The target is a WLM domain-containing protein from Triticinae, the wheat subtribe; the sequence here may be just one domain of it.

Target sequence: MEVGDLHKVWEIRALKRKPEEPAARALLNRVAKQVQPIMRRRKWRVKVLSEFSPKNPRLLGLNVNRGVEVKLRLRRDGRDLDFIPYEEVLDTMLHELAHNARGPHDAQFYKLWDELRKTELIL

The site centers on an exposed strand, Gly61 to Val64. Around it lie histidines (His95, His99, His105) and basic loops carrying Lys16, Arg17, Lys55 and Arg58. Our 66-residue minibinder pairs its third strand with that target strand.

Starting binder: MRKFFIYVEEDENGEEQRYLAFWDEGDGPRSMQAYRIGENILDNIKDHGFSEEELEEIRRLLREAQ

Structure prediction before any mutation:
């Protein structure tokens, strides 16, 4: 944890039982670094950014305890060596960060998520 | 009303973790919000802005998960 800066991702955790753990950790680190300026500006914090592999193949992200932990799927379901493209993982992270500010999916949530996408996702 | 359910997964050490999970039609099933089930869950959810109807459903699920 950096001294004097609480508005960032504090720790990352990749799944230990999956192949290519260093690649998963690198992906999480890349996400954490990219969102750090936004988190600092908006005063958001995430204690743990972790990989998960939920049984539901459509589930991509989870916001735990309103941002204390954020979980991201990094690998396509059933394909542990097939990492999801970075931009898709980042978009999921931006979605979960928007829930730190907006719990319900109302107009202000989608406006916020769209603003984050425009800042971080150049298509 | 948002949909509530008990979500279970293994953590990085292979230990089972249980969550009160929920989504509305906008997210499900791609993304969920959740609270870890434990001694503090009722305190942790009180400021989330759940309606009384939603709180009653949450209490029902937590009793059934005991």
């Amino acid at each position: 944890m950096e001294v004097g800066d609480l508005h960032k991702v504090w720790e990352i955790r990749a799944l230990k039982r999956k192949p290519e753990e260093p690649a998963a950790r690198a992906l999480l680190n890349r996400v954490a670094k990219q969102v750090q300026p936004i988190m600092r500006r908006r005063k958001w914090r995430v204690k743990v950014l972790s990989e998960f592999s939920p049984k539901n193949p459509r589930l991509l992200g989870l916001n735990v305890n309103r941002g204390v932990e954020v979980k991201l799927r990094l690998r396509r379901d059933g394909r542990d060596l097939d990492f999801i493209p970075y931009e898709e993982v980042l978009d999921t992270m931006l979605h979960e960060l928007a829930h730190n500010a907006r719990g319900p999916h109302d107009a202000q949530f989608y406006k916020l998520w769209d603003e984050l996408r425009k800042t971080e996702l150049i298509l | 009303m948002r949909k509530f359910f008990i979500y279970v997964e293994e953590d990085e050490n292979g230990e089972e973790q249980r969550y009160l999970a929920f989504w509305d039609e906008g997210d499900g099933p791609r993304s969920m919000q959740a609270y870890r089930i434990g001694e503090n869950i009722l305190d942790n959810i009180k400021d989330h802005g759940f309606s009384e109807e939603e709180l009653e459903e949450i209490r029902r699920l937590l009793r059934e998960a005991q």

Every structure and outcome below is computed, and none has been measured. Each design is compared with the parent, the best binder up to that point.

## Design 1: position 7

The replacement p.Tyr7Met is predicted to be beneficial. In the binder's first strand, tyrosine only grazes target Phe52, Pro54, Leu59 and Leu62, whereas methionine packs against Leu62, perhaps because a flexible chain fits this hydrophobic patch better. Binder Val8 and Glu9 gain hydrogen bonds to target Lys55, though Glu9 gives up its salt bridge to Lys71. This becomes the parent.

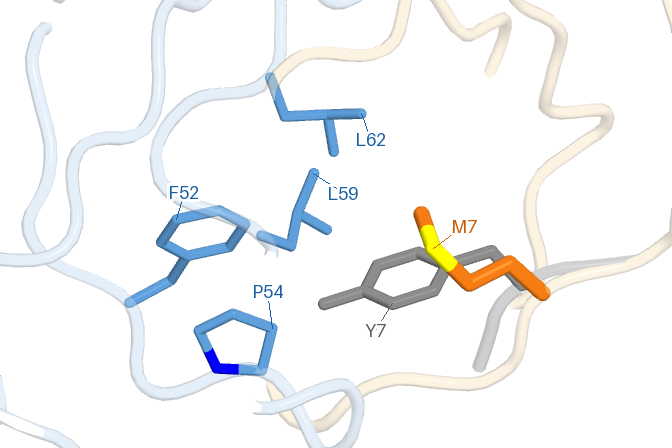
The p.Tyr7Met site, with the old side chain gray, the new one orange, and target Phe52, Pro54, Leu59 and Leu62 blue. Throughout, dashed lines are the polar contacts of just the one model drawn; some don't hold up in repeat predictions, and the text doesn't count them.

## Design 2: position 47

The calculation finds p.Asp47Glu neutral. This binder loop residue hydrogen-bonds to target Arg66 through its backbone, which either acid can do. Aspartate stays.

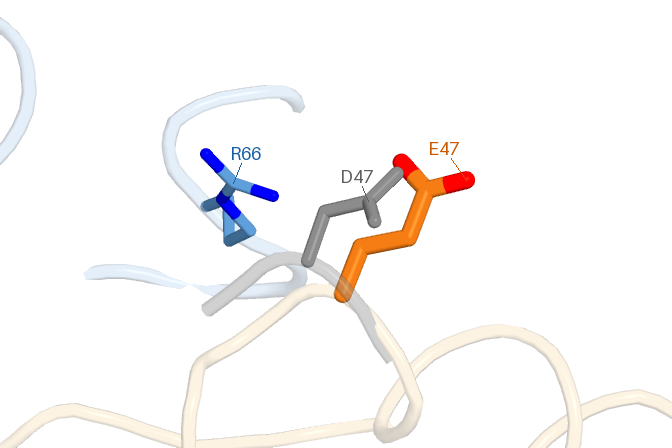
The p.Asp47Glu replacement beside target Arg66.

## Design 3: position 14

Little change is expected from p.Gly14Glu. Glycine, in the binder's second strand, hardly reaches target Arg17. Glutamate packs against it but forms no salt bridge, and the parent keeps glycine.

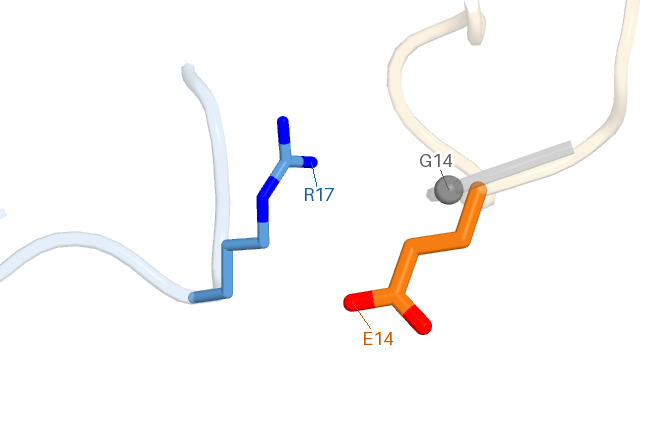
The p.Gly14Glu replacement with target Arg17.

## Design 4: position 33

For p.Gln33Glu, the prediction is again neutral. Both side chains, extending from the binder's third strand, rest on target His99 and Gly103. Glutamate loses the hydrogen bond to the Gly103 backbone, suggesting that fit matters more here than that bond. Glutamine remains.

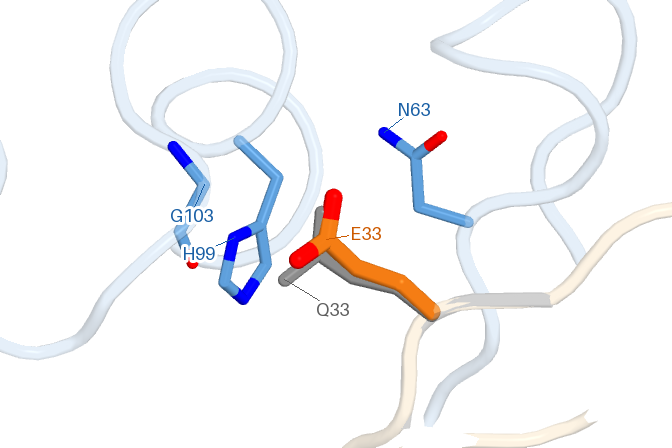
The p.Gln33Glu replacement among target Asn63, His99 and Gly103.

## Design 5: position 9

The calculation neither favors nor disfavors p.Glu9Asn. In the binder's first strand, glutamate packs on target Pro54 and hydrogen-bonds to the Lys55 backbone; asparagine leans on Phe52 instead. Binder Val8 loses its bond to Lys55 while Glu12 gains one to target Lys16, possibly an even trade. The parent is unchanged.

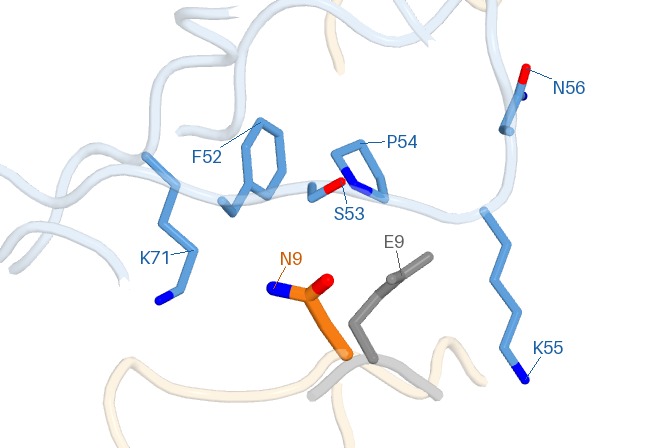
The p.Glu9Asn replacement near target Phe52, Pro54 and Lys55.

## Design 6: position 13

The replacement p.Asn13Glu is favored by the calculation. Asparagine in this binder loop hydrogen-bonds to target Lys16; glutamate packs against that lysine and forms a salt bridge, so complementary charge is the likely benefit. Next door, binder Glu12 trades its salt bridge to target Arg13 for contacts with Ala14, Ser50 and the Lys16 backbone. The new parent carries both Met7 and Glu13.

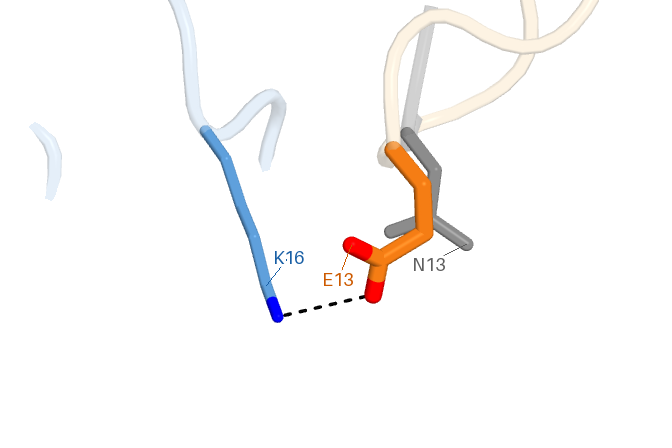
The p.Asn13Glu replacement facing target Lys16.

## Design 7: position 34

We can expect p.Ala34Gly to hurt. The binder's third strand keeps its backbone hydrogen bonds to target Asn63 and Asn65, but loses the methyl group that packs on Leu62. That loss, along with glycine's greater flexibility, probably accounts for the result. Alanine is retained.

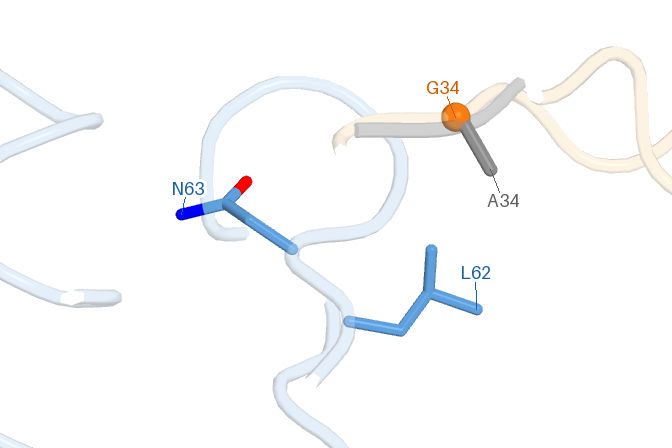
The p.Ala34Gly replacement next to target Leu62 and Asn63.

## Design 8: position 11

The calculation strongly disfavors p.Asp11Phe. Aspartate, in the binder's first strand, merely brushes target Leu15, and phenylalanine finds no snug seat among Leu15, Arg17 and Lys71. Binder Glu12 also loses packing on target Arg13 and Ala14. A bulky ring may suit these basic surroundings less well than a small acid, and it is not kept.

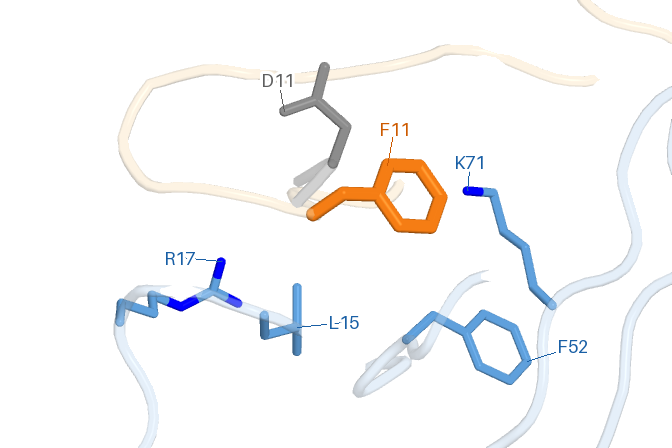
The p.Asp11Phe replacement amid target Leu15, Arg17, Phe52 and Lys71.

## Design 9: position 36

A large setback is predicted for p.Arg36Asn. This third-strand residue keeps its backbone hydrogen bond to target Asn65, and asparagine even adds another. The local contacts therefore don't explain the drop, although binder Val8 and Glu12 lose contacts farther away. Arginine stays.

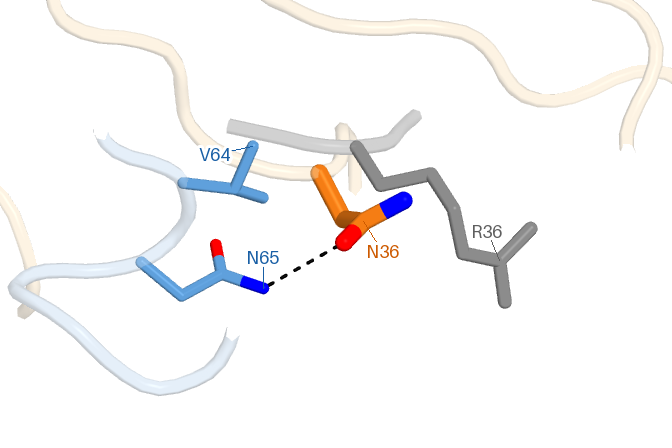
The p.Arg36Asn replacement alongside target Val64 and Asn65.

## Design 10: position 19

The replacement p.Tyr19Asn is predicted to be highly deleterious. Tyrosine in the binder's second strand packs on target Val64. With asparagine, the complex cannot be modelled reliably, so its contacts are unknown. A small polar residue plausibly fails to cover the valine or to support the binder's sheet. The parent keeps tyrosine.

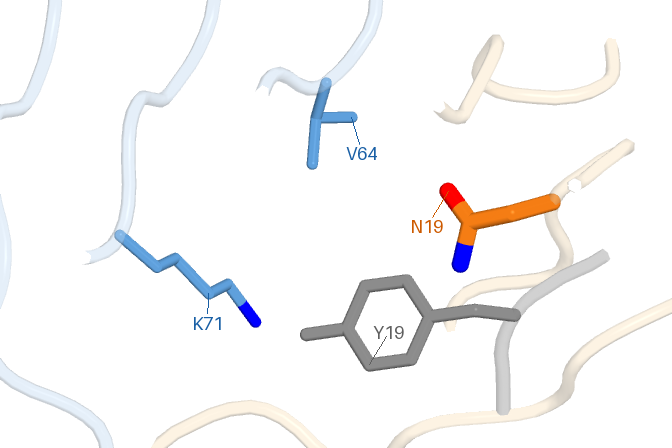
The p.Tyr19Asn replacement with target Val64 and Lys71.

## Design 11: position 31

With p.Ser31His, the computed outcome hardly moves. Serine in the binder's third strand hydrogen-bonds to target His95 and Glu96. Histidine keeps the Glu96 bond and packs on Thr92 and His95, apparently an equivalent way to occupy this polar spot. Serine remains.

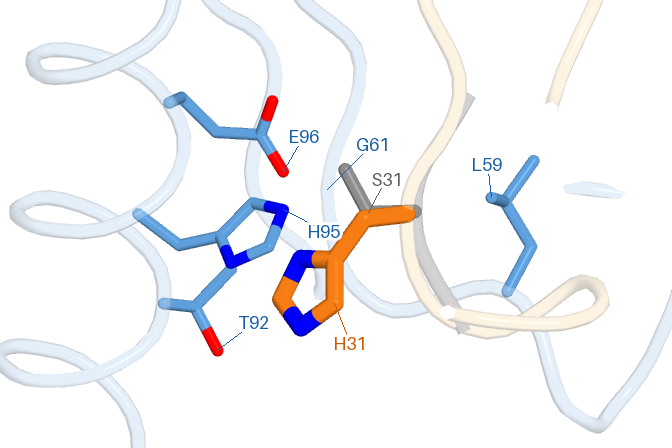
The p.Ser31His replacement near target Thr92, His95 and Glu96.

## Design 12: position 29

The replacement p.Pro29Glu is expected to hurt badly. Proline, in the loop before the binder's third strand, packs on target Arg58. Glutamate only skims Asn56, Arg58 and Leu59, with no salt bridge despite the nearby positive charge. Proline's rigid ring may both supply packing and shape the loop, and it stays.

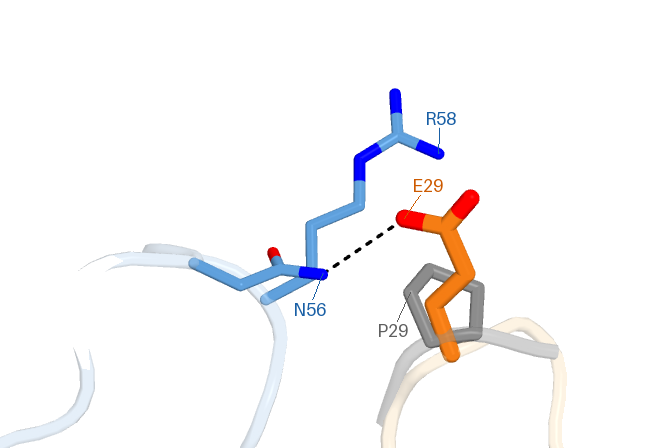
The p.Pro29Glu replacement by target Asn56 and Arg58.

## Design 13: position 12

The prediction for p.Glu12His is roughly level with the parent. Histidine in this binder loop preserves packing on target Arg13 and Leu15 and backbone pairing with Lys16. It gives up glutamate's hydrogen bond to Ser50 and salt bridge to Lys71, which thus seem dispensable. The replacement is not adopted.

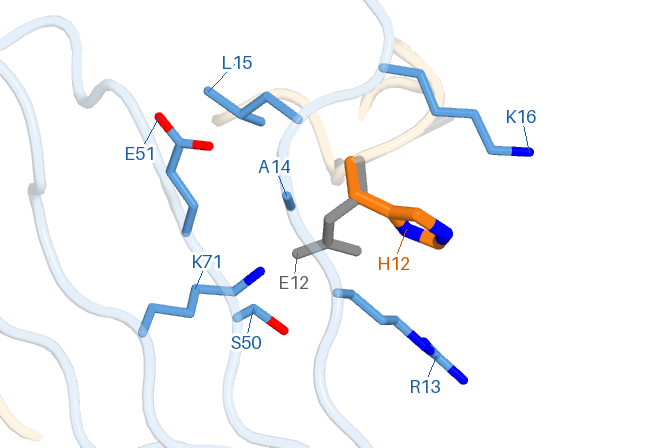
The p.Glu12His replacement with target Arg13, Leu15, Lys16, Ser50 and Lys71.

## Design 14: position 9

The replacement p.Glu9Leu is predicted to be neutral. Leucine packs on target Phe52, Pro54 and Lys71, but the hydrogen bonds from binder positions 8 and 9 to Lys55 disappear. Acidic, amide and hydrophobic side chains all fare similarly here, suggesting a tolerant position. Glutamate stays.

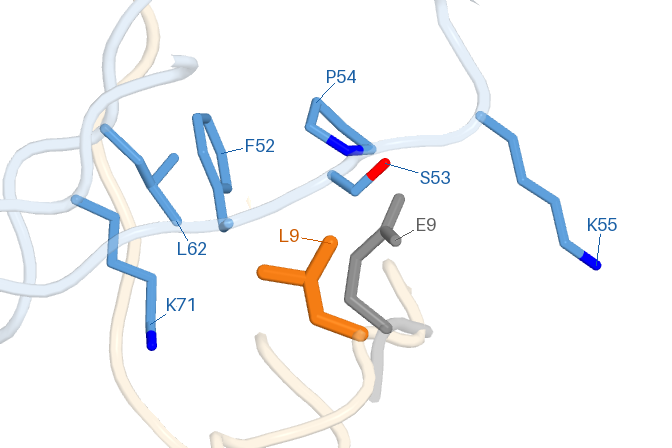
The p.Glu9Leu replacement among target Phe52, Pro54, Lys55 and Lys71.

## Design 15: position 33

The replacement p.Gln33Tyr is heavily disfavored by the calculation. Tyrosine still touches target His99 and reaches Asn63 and Arg66, exchanging the hydrogen bond to Gly103 for one to the Arg66 backbone. Glutamate lost the Gly103 bond harmlessly, so bulk is the likelier problem. The ring may shift the binder, whose distant Glu12 loses contacts with target Ala14, Leu15 and Lys16. Glutamine is retained.

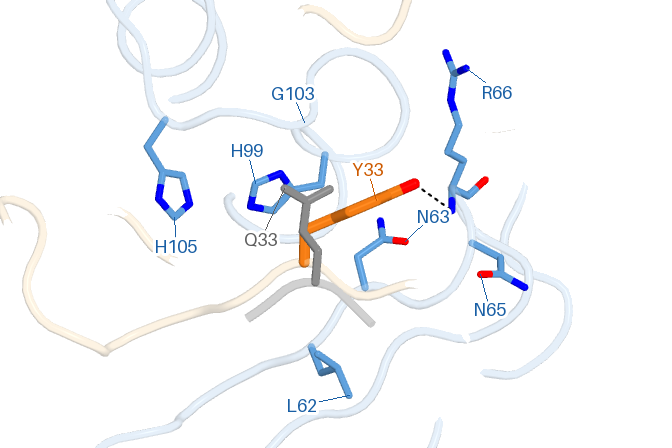
The p.Gln33Tyr replacement surrounded by target Asn63, Arg66, His99 and Gly103.

## Design 16: position 24

No real gain or loss is expected from p.Asp24Ser. Aspartate in this binder loop hydrogen-bonds to both the side chain and backbone of target His105. Serine still packs on His105 and bonds to the Gly103 backbone instead, so the charge appears optional. The parent keeps aspartate.

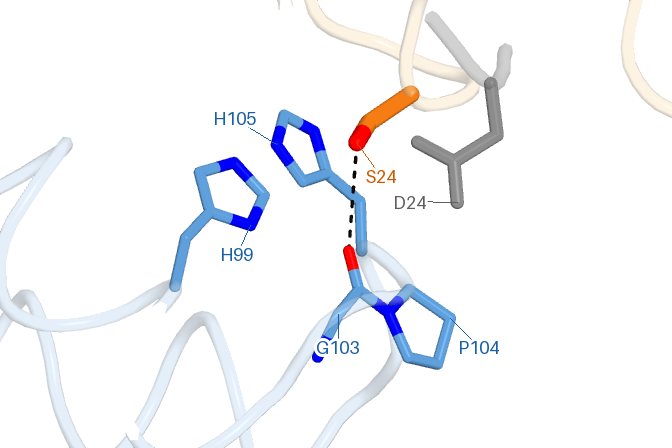
The p.Asp24Ser replacement beside target Gly103, Pro104 and His105.

## Design 17: position 13

Reversing a charge with p.Glu13Lys is predicted to be deleterious. The binder loop loses its salt bridge to target Lys16 and places a positive charge near target Arg13, while binder Glu12 loses its backbone pairing with Lys16. Together with the earlier gain over asparagine, this points to a preference for negative charge. Glutamate remains.

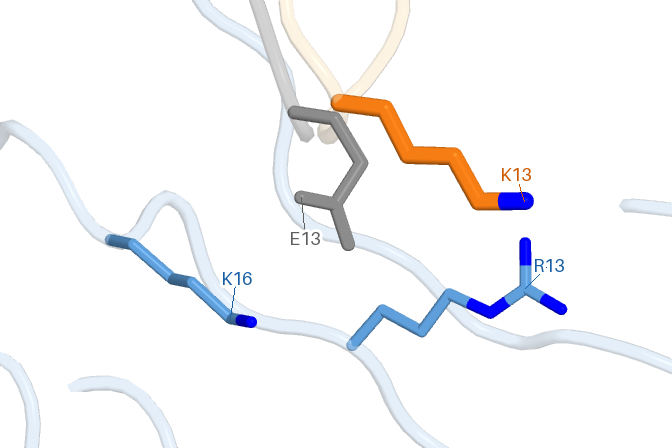
The p.Glu13Lys replacement near target Arg13 and Lys16.

## Design 18: position 32

The calculation is indifferent to p.Met32Leu. Either hydrophobic side chain packs on target Leu59, and the binder's third strand keeps its backbone hydrogen bonds to Gly61 and Asn63. Methionine stays.

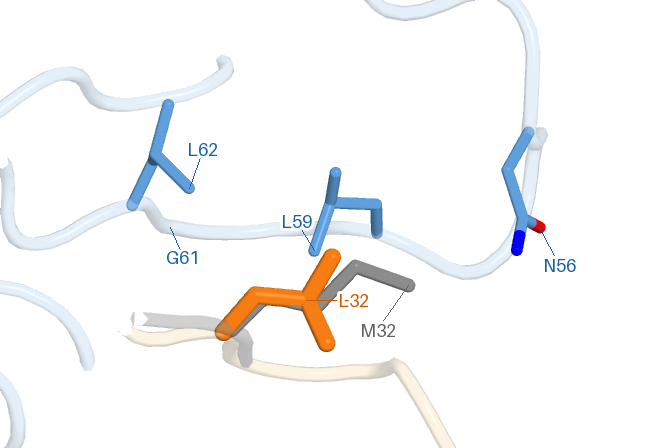
The p.Met32Leu replacement with target Leu59, Gly61 and Leu62.

## What the target wants

The best binder overall is design 6, p.Tyr7Met/p.Asn13Glu. It is favored over the starting design, and its interface is predicted with confidence.

Final binder: MRKFFIMVEEDEEGEEQRYLAFWDEGDGPRSMQAYRIGENILDNIKDHGFSEEELEEIRRLLREAQ

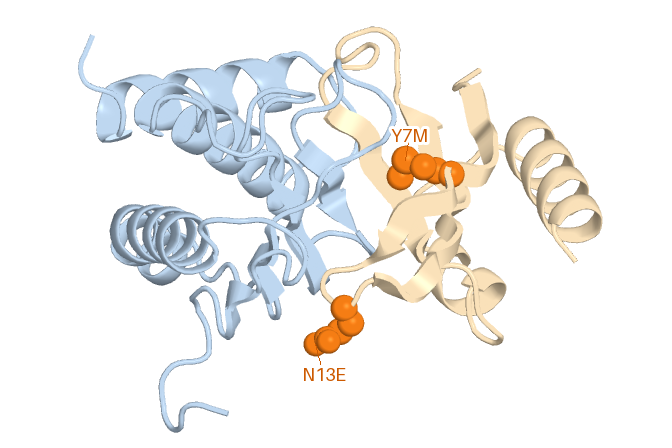
The final complex, target pale blue and binder pale orange, with Met7 and Glu13 as orange spheres.

The predictions favor a binder whose third strand pairs, backbone to backbone, with the target from Leu60 to Asn65. Nonpolar packing supports that pairing: binder Met7 and Ala34 on target Leu62, methionine or leucine at binder position 32 on Leu59, and binder Tyr19 on Val64. They also favor an acid at binder position 13 facing target Lys16, proline at 29 against target Arg58, and a slim glutamine or glutamate at 33 against target His99. Binder Arg36 is worth keeping, though the reason is unclear.

Binder positions 9, 12, 14, 24, 31 and 47 tolerate the replacements tried. The calculations argue against aromatic bulk at 11 or 33, positive charge at 13, and removing the packing at 19, 29 or 34. Extra contacts alone are no guarantee of stronger predicted binding.